Designing a minibinder against a Listeria DUF1643 protein

An exposed beta strand offers a binder a row of backbone hydrogen bonds, but water can satisfy those too. A binder must also cover the greasy side chains nearby while accommodating the charges scattered among them. That is the problem posed by this site on a DUF1643 domain-containing protein from Listeria.

The target sequence is: MSEIVERKIAVEFEENRKYRYSWSISYESDSSLPHDLLVIMMNPSKADESGPDRTIKKIMDWNKDKRLCENSSYKSIIIMNISPLVETDSKKALNVFIKNEIPCDILKGNLSKLACEISEVKNIIIAWGIIGDKIFREVLEKYPNNEQVKCLVSALKEKVSARYVKCLEMNETTTTFRHPRRAWEDDKKENFIKTVEQEDFPALYGDQK

The starting design, a minibinder of 74 residues, is: MSASSPYRFRLESEDGRLFKFRFFRDDGEILVAATVERDGDTLVVFLRFPSSVSDEEMEEIIARIISEVLPDLR

Predicted complex (target, then binder):
């Protein structure tokens, strides 16, 4: 008998696709919230005719190969970013953010959606790289009294304490969460995903002694 | 439809914010039925593949939907 394979993809854009709040895929037809896995990166890149963003495809391949969760694959993945700006060049994305060129309501909307998702999921991978770390620090420095930023910080700290936050971190000299493009995969399969401790997250908790 | 694309798709119906597409190979074999719901700037795509479609083909069709179908739906 023939079988039907179902997929659900959801994409949230803003301002004529200049900003993307989320991209998600569900491998089951009944895709009620919450998502199984949240991956937080720096900013979305432009899609092109060669298919999905290489980063998204890499995450999907890792999930299929059971590398993101021991002996299993997540049934749904949502990808979000510290910056909602669709831009392939990460240095340009950083410059746009530093120059305050993202409309305030779009930035607040992105942070609110991110905080909400963090609060709802049990499995979080932070993978925003060196530039994402700079953007995150800028958010905390520029908007310390912003309600959405306070919610984001509180949600992250709660999930770190619950040991639900992971990263692709590979060595002790790195204080930023590796981006999938820069992930170290050669023979370190057991160390591919690391649980984030407070000392691994100085941008959130401050420098440790 | 682009002549450089190995897969073709066709809008079969449009009813308010629902768009139904069919993807097929050059030989006419139907690869997927796609329903796209638009609610403002939010797009939700439901895909139903026959089991004969390989994982690689599914990923390529998903990529094509993201790059070619979703941008044209305002």
């Amino acid at each position: 008998m023939s079988e039907i394979v179902e997929r659900k993809i959801a994409v949230e854009f803003e301002e004529n696709r200049k900003y993307r709040y989320s991209w998600s895929i569900s491998y089951e037809s009944d895709s009620s919230l919450p998502h199984d896995l949240l991956v937080i990166m720096m900013n979305p890149s432009k899609a092109d005719e060669s298919g999905p963003d290489r980063t998204i495809k890499k995450i999907m391949d890792w999930n299929k190969d059971k590398r993101l969760c021991e002996n299993s694959s997540y049934k749904s993945i949502i990808i979000m970013n510290i910056s909602p700006l669709v831009e392939t060049d990460s240095k340009k994305a950083l410059n746009v953010f530093i120059k305050n060129e993202i409309p305030c309501d779009i930035l607040k909307g992105n942070l609110s959606k991110l905080a909400c998702e963090i609060s709802e999921v049990k499995n979080i991978i932070i993978a925003w790289g060196i530039i994402g770390d700079k953007i995150f620090r800028e958010v905390l420095e520029k908007y310390p009294n912003n309600e959405q930023v306070k919610c984001l910080v509180s949600a992250l700290k709660e999930k770190v304490s619950a040991r639900y936050v992971k990263c692709l971190e590979m060595n002790e000299t790195t204080t930023t969460f590796r981006h999938p493009r820069r992930a170290w995969e050669d023979d370190k399969k057991e160390n591919f995903i690391k649980t984030v401790e407070q000392e691994d997250f100085p941008a959130l908790y401050g420098d440790q002694k | 439809m682009s002549a450089s694309s190995p897969y073709r798709f066709r809008l079969e119906s449009e009813d308010g914010r629902l768009f139904k597409f069919r993807f097929f190979r050059d030989d006419g074999e139907i690869l997927v039925a796609a329903t796209v719901e638009r609610d403002g700037d939010t797009l939700v795509v439901f895909l139903r593949f026959p089991s004969s479609v390989s994982d690689e083909e599914m990923e390529e069709i998903i990529a094509r939907i993201i790059s070619e179908v979703l941008p044209d739906l305002r």

Every complex described here is a computed model, and every binding outcome is a prediction drawn from such models, not a measurement.

At the start, the binder's fourth strand pairs with the target: binder Leu43, Val45, Leu47 and Phe49 make backbone hydrogen bonds to target Val11, Ile9, Arg7 and Val5, respectively. The binder's helix lies alongside, setting Ile62 against target Ile9 and Ile66 against target Trp23. Each mutant is made from the running best, initially this starting design.

The first mutant is D41M+R74M. Binder Asp41, in a loop, rests on target Phe13 and hydrogen-bonds to its backbone, close to the like charge of target Glu14. The binder's terminal Arg74 only grazes target Asn16 and Arg17. Predicted binding deteriorates sharply versus the running best. The mutant cannot be placed reliably on the target, so there are no contacts to explain the loss, and neither change can be singled out.

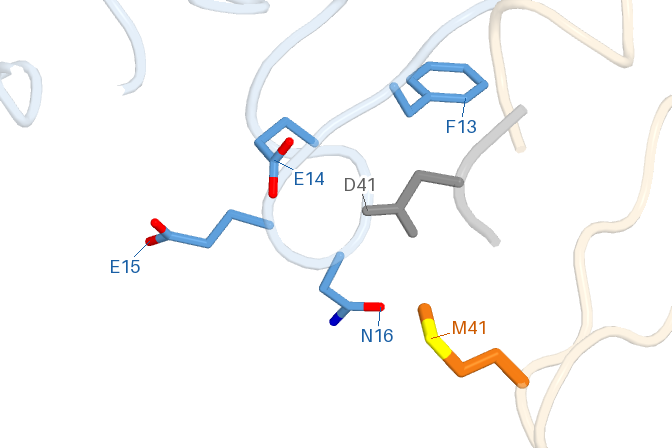
D41M, with the mutant laid onto the earlier pose, shows the old side chain in gray, the new one in orange, and target Phe13, Glu14, Glu15 and Asn16 in blue. Here and below, any dashes link polar atoms that lie close in one sampled model; the text follows the consensus of the predictions, so the two can differ.

E59N+R64L alters the binder's helix. Glu59 forms salt bridges with target Lys57 and Lys64 but also sits near target Asp61, while binder Arg64 has no lasting partner on the target. Set against the running best, this mutant's predicted binding is far superior. Asn59 lies against target Met60 and hydrogen-bonds to Asp61, and Leu64 brushes target Pro52. A neutral amide plausibly turns repulsion between two acids into a useful bond, though the two changes are not separated. Both are carried forward in the new running best.

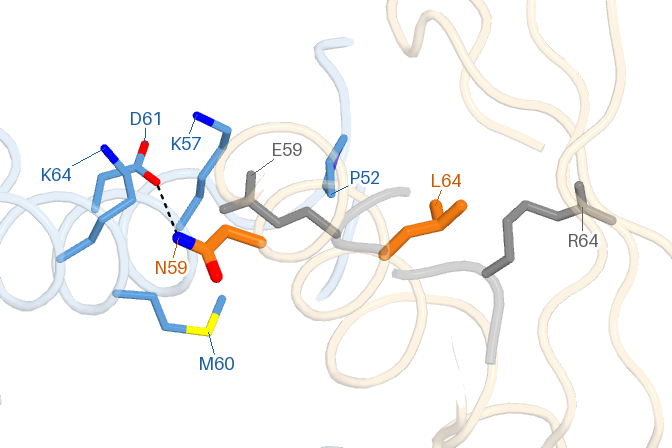
E59N+R64L is shown with target Pro52, Lys57, Met60, Asp61 and Lys64.

Here L43T+S67N is examined. Binder Leu43 pairs with target Val11 and leans on Phe13, while Ser67, in the helix, hydrogen-bonds to the backbones of target Ala47 and Asp53. Modelled binding is greatly diminished. Thr43 keeps the strand pairing but loses Phe13, and Asn67 makes only glancing contact with target Ala47 and Asp48. Either the lost hydrophobic cover or the lost hydrogen bonds could be responsible.

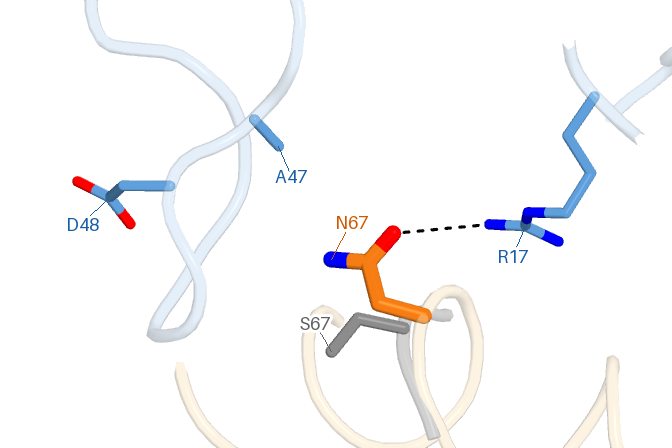
S67N is shown near target Arg17, Ala47 and Asp48, with the old binder laid onto the new pose.

F46N replaces a ring on the binder's pairing strand that lies against target Lys8. Predicted binding holds about steady, and the running best is kept. Asn46 only skims target Arg7 and Lys8, which suggests that the ring's contact with this flexible lysine is worth little.

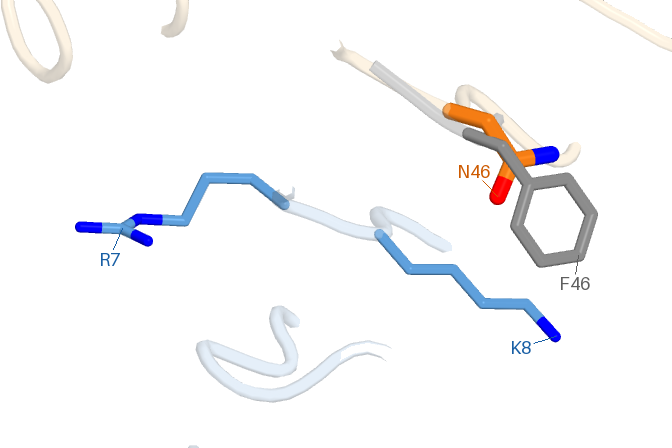
F46N is shown with target Arg7 and Lys8.

E60K reverses a charge on the binder's helix, where Glu60 rests against target Lys57. Compared with the running best, its computed binding is far inferior. Lys60 finds no stable contact, and neighbouring Asn59 loses its packing against target Met60. Repulsion from target Lys57 probably unsettles this part of the helix.

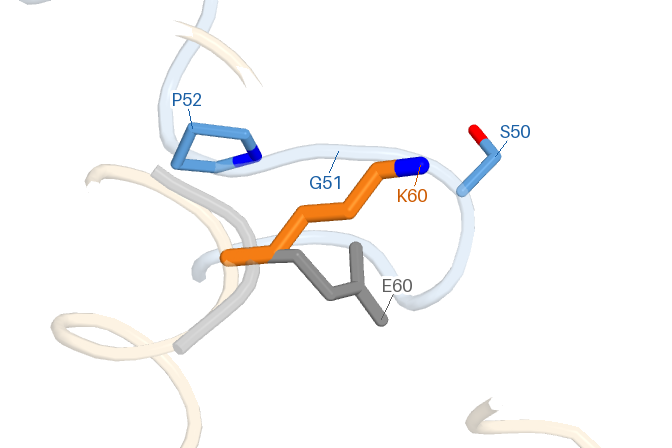
E60K is shown near target Ser50, Gly51 and Pro52, with the old binder laid onto the new pose.

Next comes S67R, at the small binder residue that nestles against target Asp53 and bonds to the backbone there and at Ala47. Predicted binding is diminished by it. Arg67 makes no persistent contact with the target. Serine's short hydroxyl seems suited to a close approach to these target loops, which a long, charged side chain cannot reproduce.

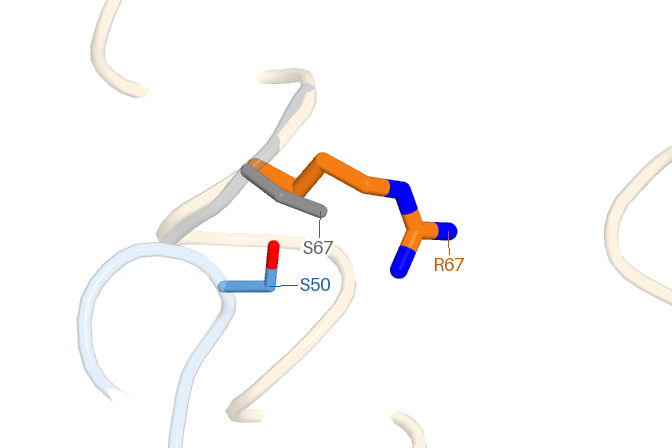
S67R is shown near target Ser50, with the old binder laid onto the new pose.

D41N+N59S changes binder Asp41, which shares a backbone hydrogen bond with target Phe13, and binder Asn59, which engages target Met60 and Asp61. Modelled binding deteriorates versus the running best. Asn41 preserves the backbone bond, but Ser59 hardly reaches target Lys57, Met60 or Asp61. Serine may simply be too short here, although a cost from Asn41 cannot be excluded.

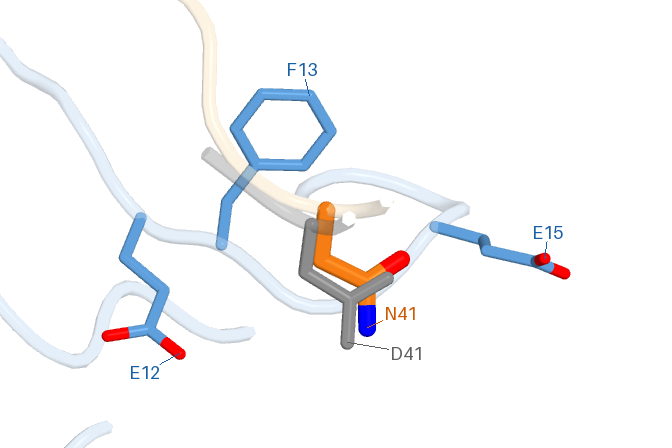
D41N is shown with target Glu12, Phe13 and Glu15.

S4F+A63D pairs a loop change with a helix change. Binder Ser4 hydrogen-bonds to the backbone of target Ser50 and Gly51, and binder Ala63 tucks against target Ile56 and Lys57. Beside the running best, predicted binding is far inferior. Phe4 has no settled contact, Asp63 meets target Pro52 instead, and binder Asn59 loses both Met60 and Asp61. A carboxylate is probably unwelcome where a methyl group sat against isoleucine, but losing the serine's hydrogen bonds may matter too.

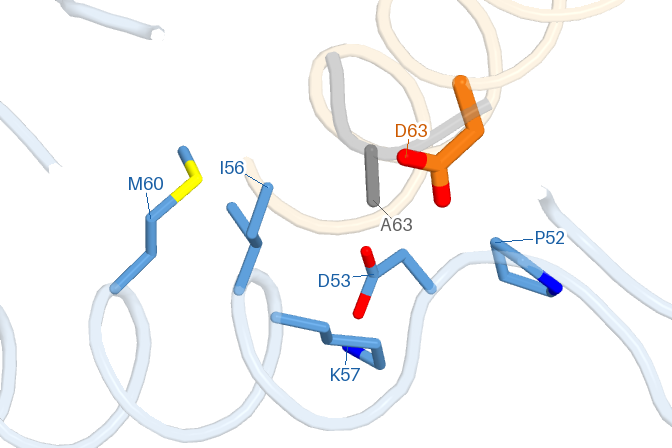
A63D is shown with target Pro52, Asp53, Ile56, Lys57 and Met60.

Now consider F46D+P71H. Binder Phe46 touches target Lys8, and Pro71, at the end of the helix, touches target Phe13. Computed binding is essentially unaffected, and neither change is kept. Asp46 sits near the like charge of target Glu6, His71 grazes target Arg17, and binder Glu60 gains a salt bridge to target Lys57. That bridge may offset small losses, and the ring at position 46 again looks dispensable.

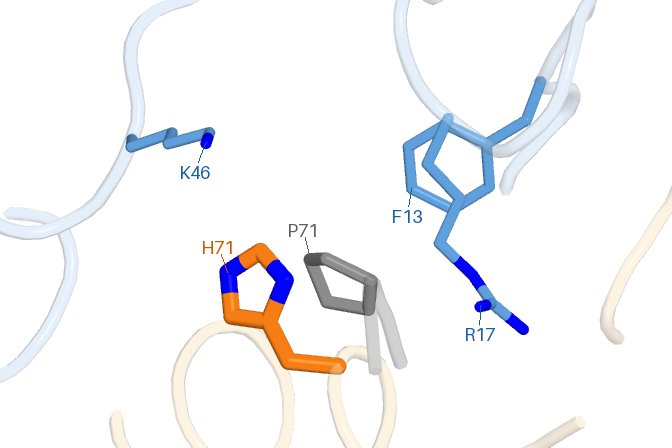
P71H is shown with target Phe13, Arg17 and Lys46.

L43I+P50E alters both ends of the binder's pairing strand. Leu43 bonds to the backbone of target Val11 and covers Phe13, whereas Pro50 scarcely meets target Glu3 and Ile4. Predicted binding holds roughly steady, so the running best stands. Ile43 keeps both of leucine's contacts, and Glu50 has no regular partner. Isoleucine and threonine both branch at the beta carbon, so the contrast with the earlier Thr43 mutant hints that hydrophobic bulk is what counts, though each came with a second change.

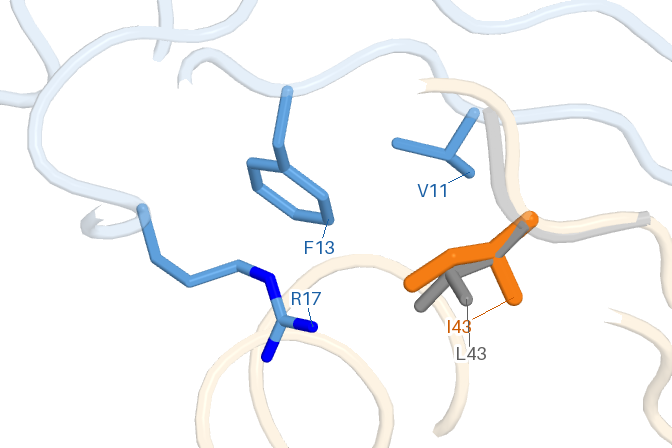
L43I is shown with target Val11, Phe13 and Arg17.

S4D+F49Y replaces binder Ser4, with its bonds to target Ser50 and Gly51, and binder Phe49, which pairs with target Val5 and lies against Arg7. Set against the running best, its modelled binding is far inferior. Asp4 keeps only a light touch on Ser50. Tyr49 retains the pairing and adds packing against Val5, but binder Met58 loses Val5 and binder Ile62 loses Arg7. This mutant alone cannot tell us whether the loop or the strand is at fault.

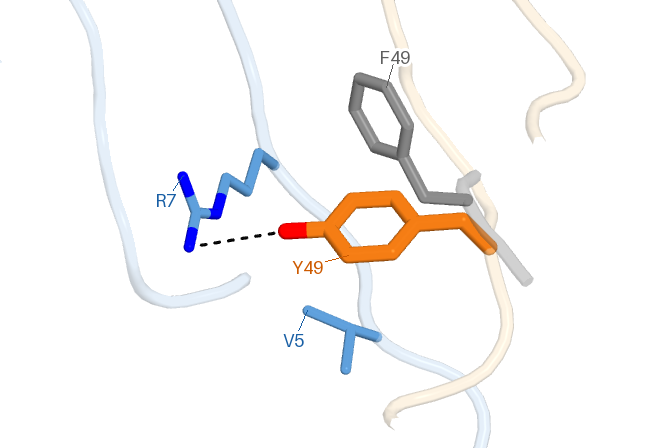
F49Y is shown with target Val5 and Arg7.

Here N59M+S67N is examined. On the binder's helix, Asn59 contacts target Met60 and Asp61, and Ser67 contacts target Ala47 and Asp53. Predicted binding is about unchanged, and the mutant is not adopted. The binder shifts its position, with Met59 reaching target Trp23, Pro52, Ile56 and Met60, while Asn67 just brushes target Arg17 and Ala47. New hydrophobic packing may compensate for lost hydrogen bonds, so this does not show that Asn67 is harmless alone.

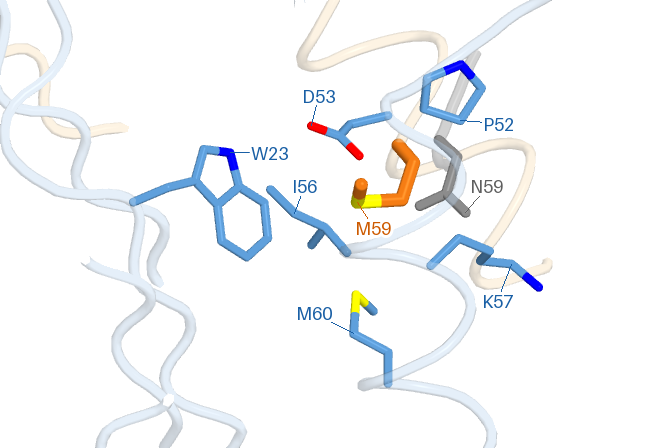
N59M is shown with target Trp23, Pro52, Asp53, Ile56, Lys57 and Met60, with the old binder laid onto the new pose.

I62E changes a binder helix residue that sits against target Arg7, Ile9 and Met60. Computed binding deteriorates steeply versus the running best. Glu62 still touches Arg7 and Ile9 and even forms a salt bridge with Arg7, but both it and binder Asn59 lose Met60. The likely lesson is that a salt bridge need not repay the cost of stripping water from a charge in greasy surroundings.

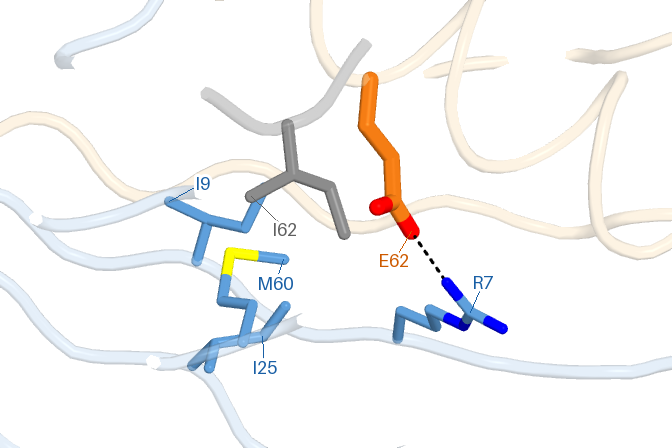
I62E is shown with target Arg7, Ile9, Ile25 and Met60.

F49Y now appears alone, adding a hydroxyl to the binder residue that pairs with target Val5 and rests on Arg7. Its predicted binding proves far inferior to that of the running best. Tyr49 gains a hydrogen bond to Arg7 and packing against Val5, yet binder Met58, Ile62 and Ala63 lose target Val5, Arg7 and Ile56, respectively. The same losses occur in S4D+F49Y, suggesting that accommodating the hydroxyl disturbs the seating of the helix. The tyrosine alone could account for that earlier result.

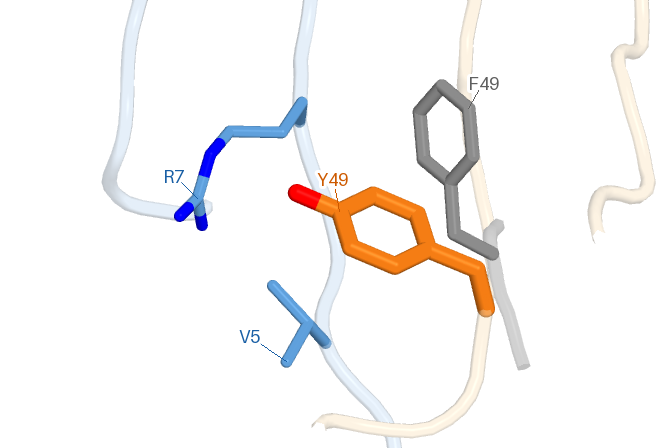
F49Y, as a single change, is shown with target Val5 and Arg7.

Next, I62T revisits the binder isoleucine that contacts target Arg7, Ile9 and Met60. Modelled binding is largely unaffected, and isoleucine stays. Thr62 gives up Arg7 but holds Ile9 and Met60, while binder Met58 and Asn59 pick up contacts with Arg7. Taken with the glutamate result, this suggests that the position tolerates a smaller, neutral side chain much more readily than a negative charge.

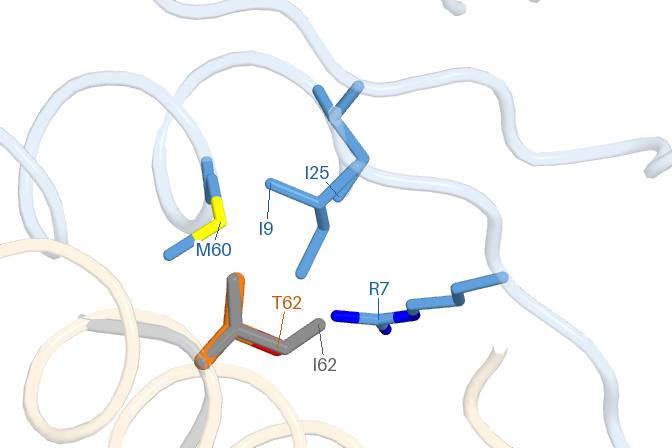
I62T is shown with target Arg7, Ile9, Ile25 and Met60.

D41R reverses the charge of the binder loop residue that shares a backbone hydrogen bond with target Phe13. Predicted binding improves over the running best, and the change is carried forward. Arg41 keeps that bond, lies against target Phe13 and Glu14, and forms a salt bridge with Glu14. Aspartate sits near this glutamate in many of the models, so the gain probably comes from replacing repulsion with attraction, helped by the packing of a longer side chain.

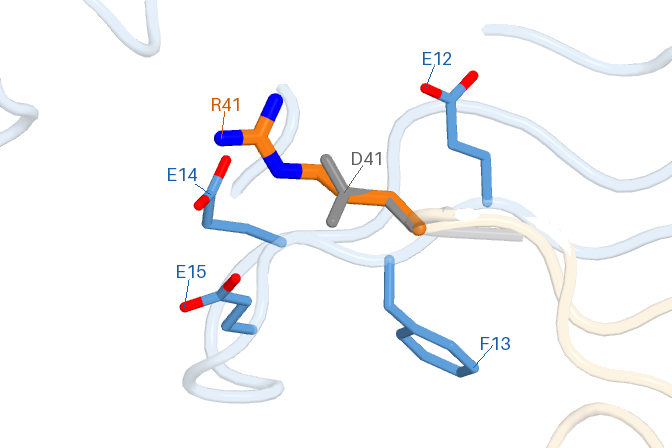
D41R is shown with target Glu12, Phe13, Glu14 and Glu15.

The best design overall carries D41R+E59N+R64L. It is predicted to bind far better than the start, and its interface is modelled with confidence. Its sequence is: MSASSPYRFRLESEDGRLFKFRFFRDDGEILVAATVERDGRTLVVFLRFPSSVSDEEMNEIIALIISEVLPDLR

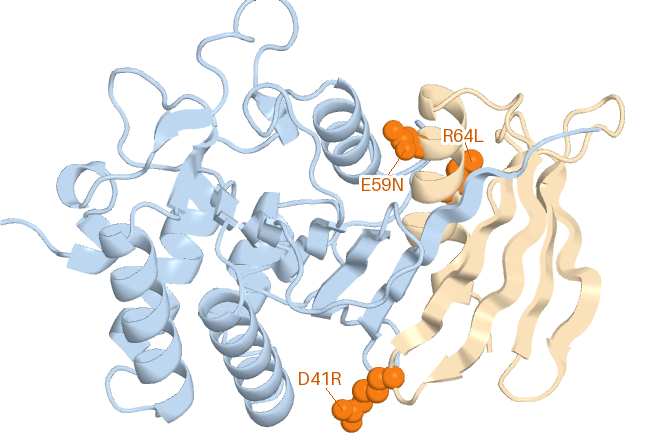
The final complex shows the target in pale blue and the binder in pale orange, with the side chains changed by D41R+E59N+R64L as orange spheres.

The predictions favor a binder that pairs with the target's strand through positions 43, 45, 47 and 49 and seats a helix beside it, with Ile62, Ala63 and Ile66 covering the hydrophobic surface around target Ile9, Trp23, Ile56 and Met60. On the binder's strand, they favor leucine or isoleucine at 43 and phenylalanine at 49, while 46 is permissive. On the helix, they favor isoleucine or threonine at 62 and small residues at 63 and 67. Position 59 appears to want a neutral side chain long enough to reach target Met60, such as asparagine or methionine. The evidence at 43, 59 and 63, and for leucine at 64, comes only from paired changes.

Charges are favored where they complement the target, with binder Arg41 beside target Glu14 and binder Glu60 beside target Lys57. The predictions argue against lysine at 60, glutamate at 62, probably aspartate at 63, arginine at 67 and tyrosine at 49. At this site, a new hydrogen bond or salt bridge is not expected to help if it loosens the packing of the helix.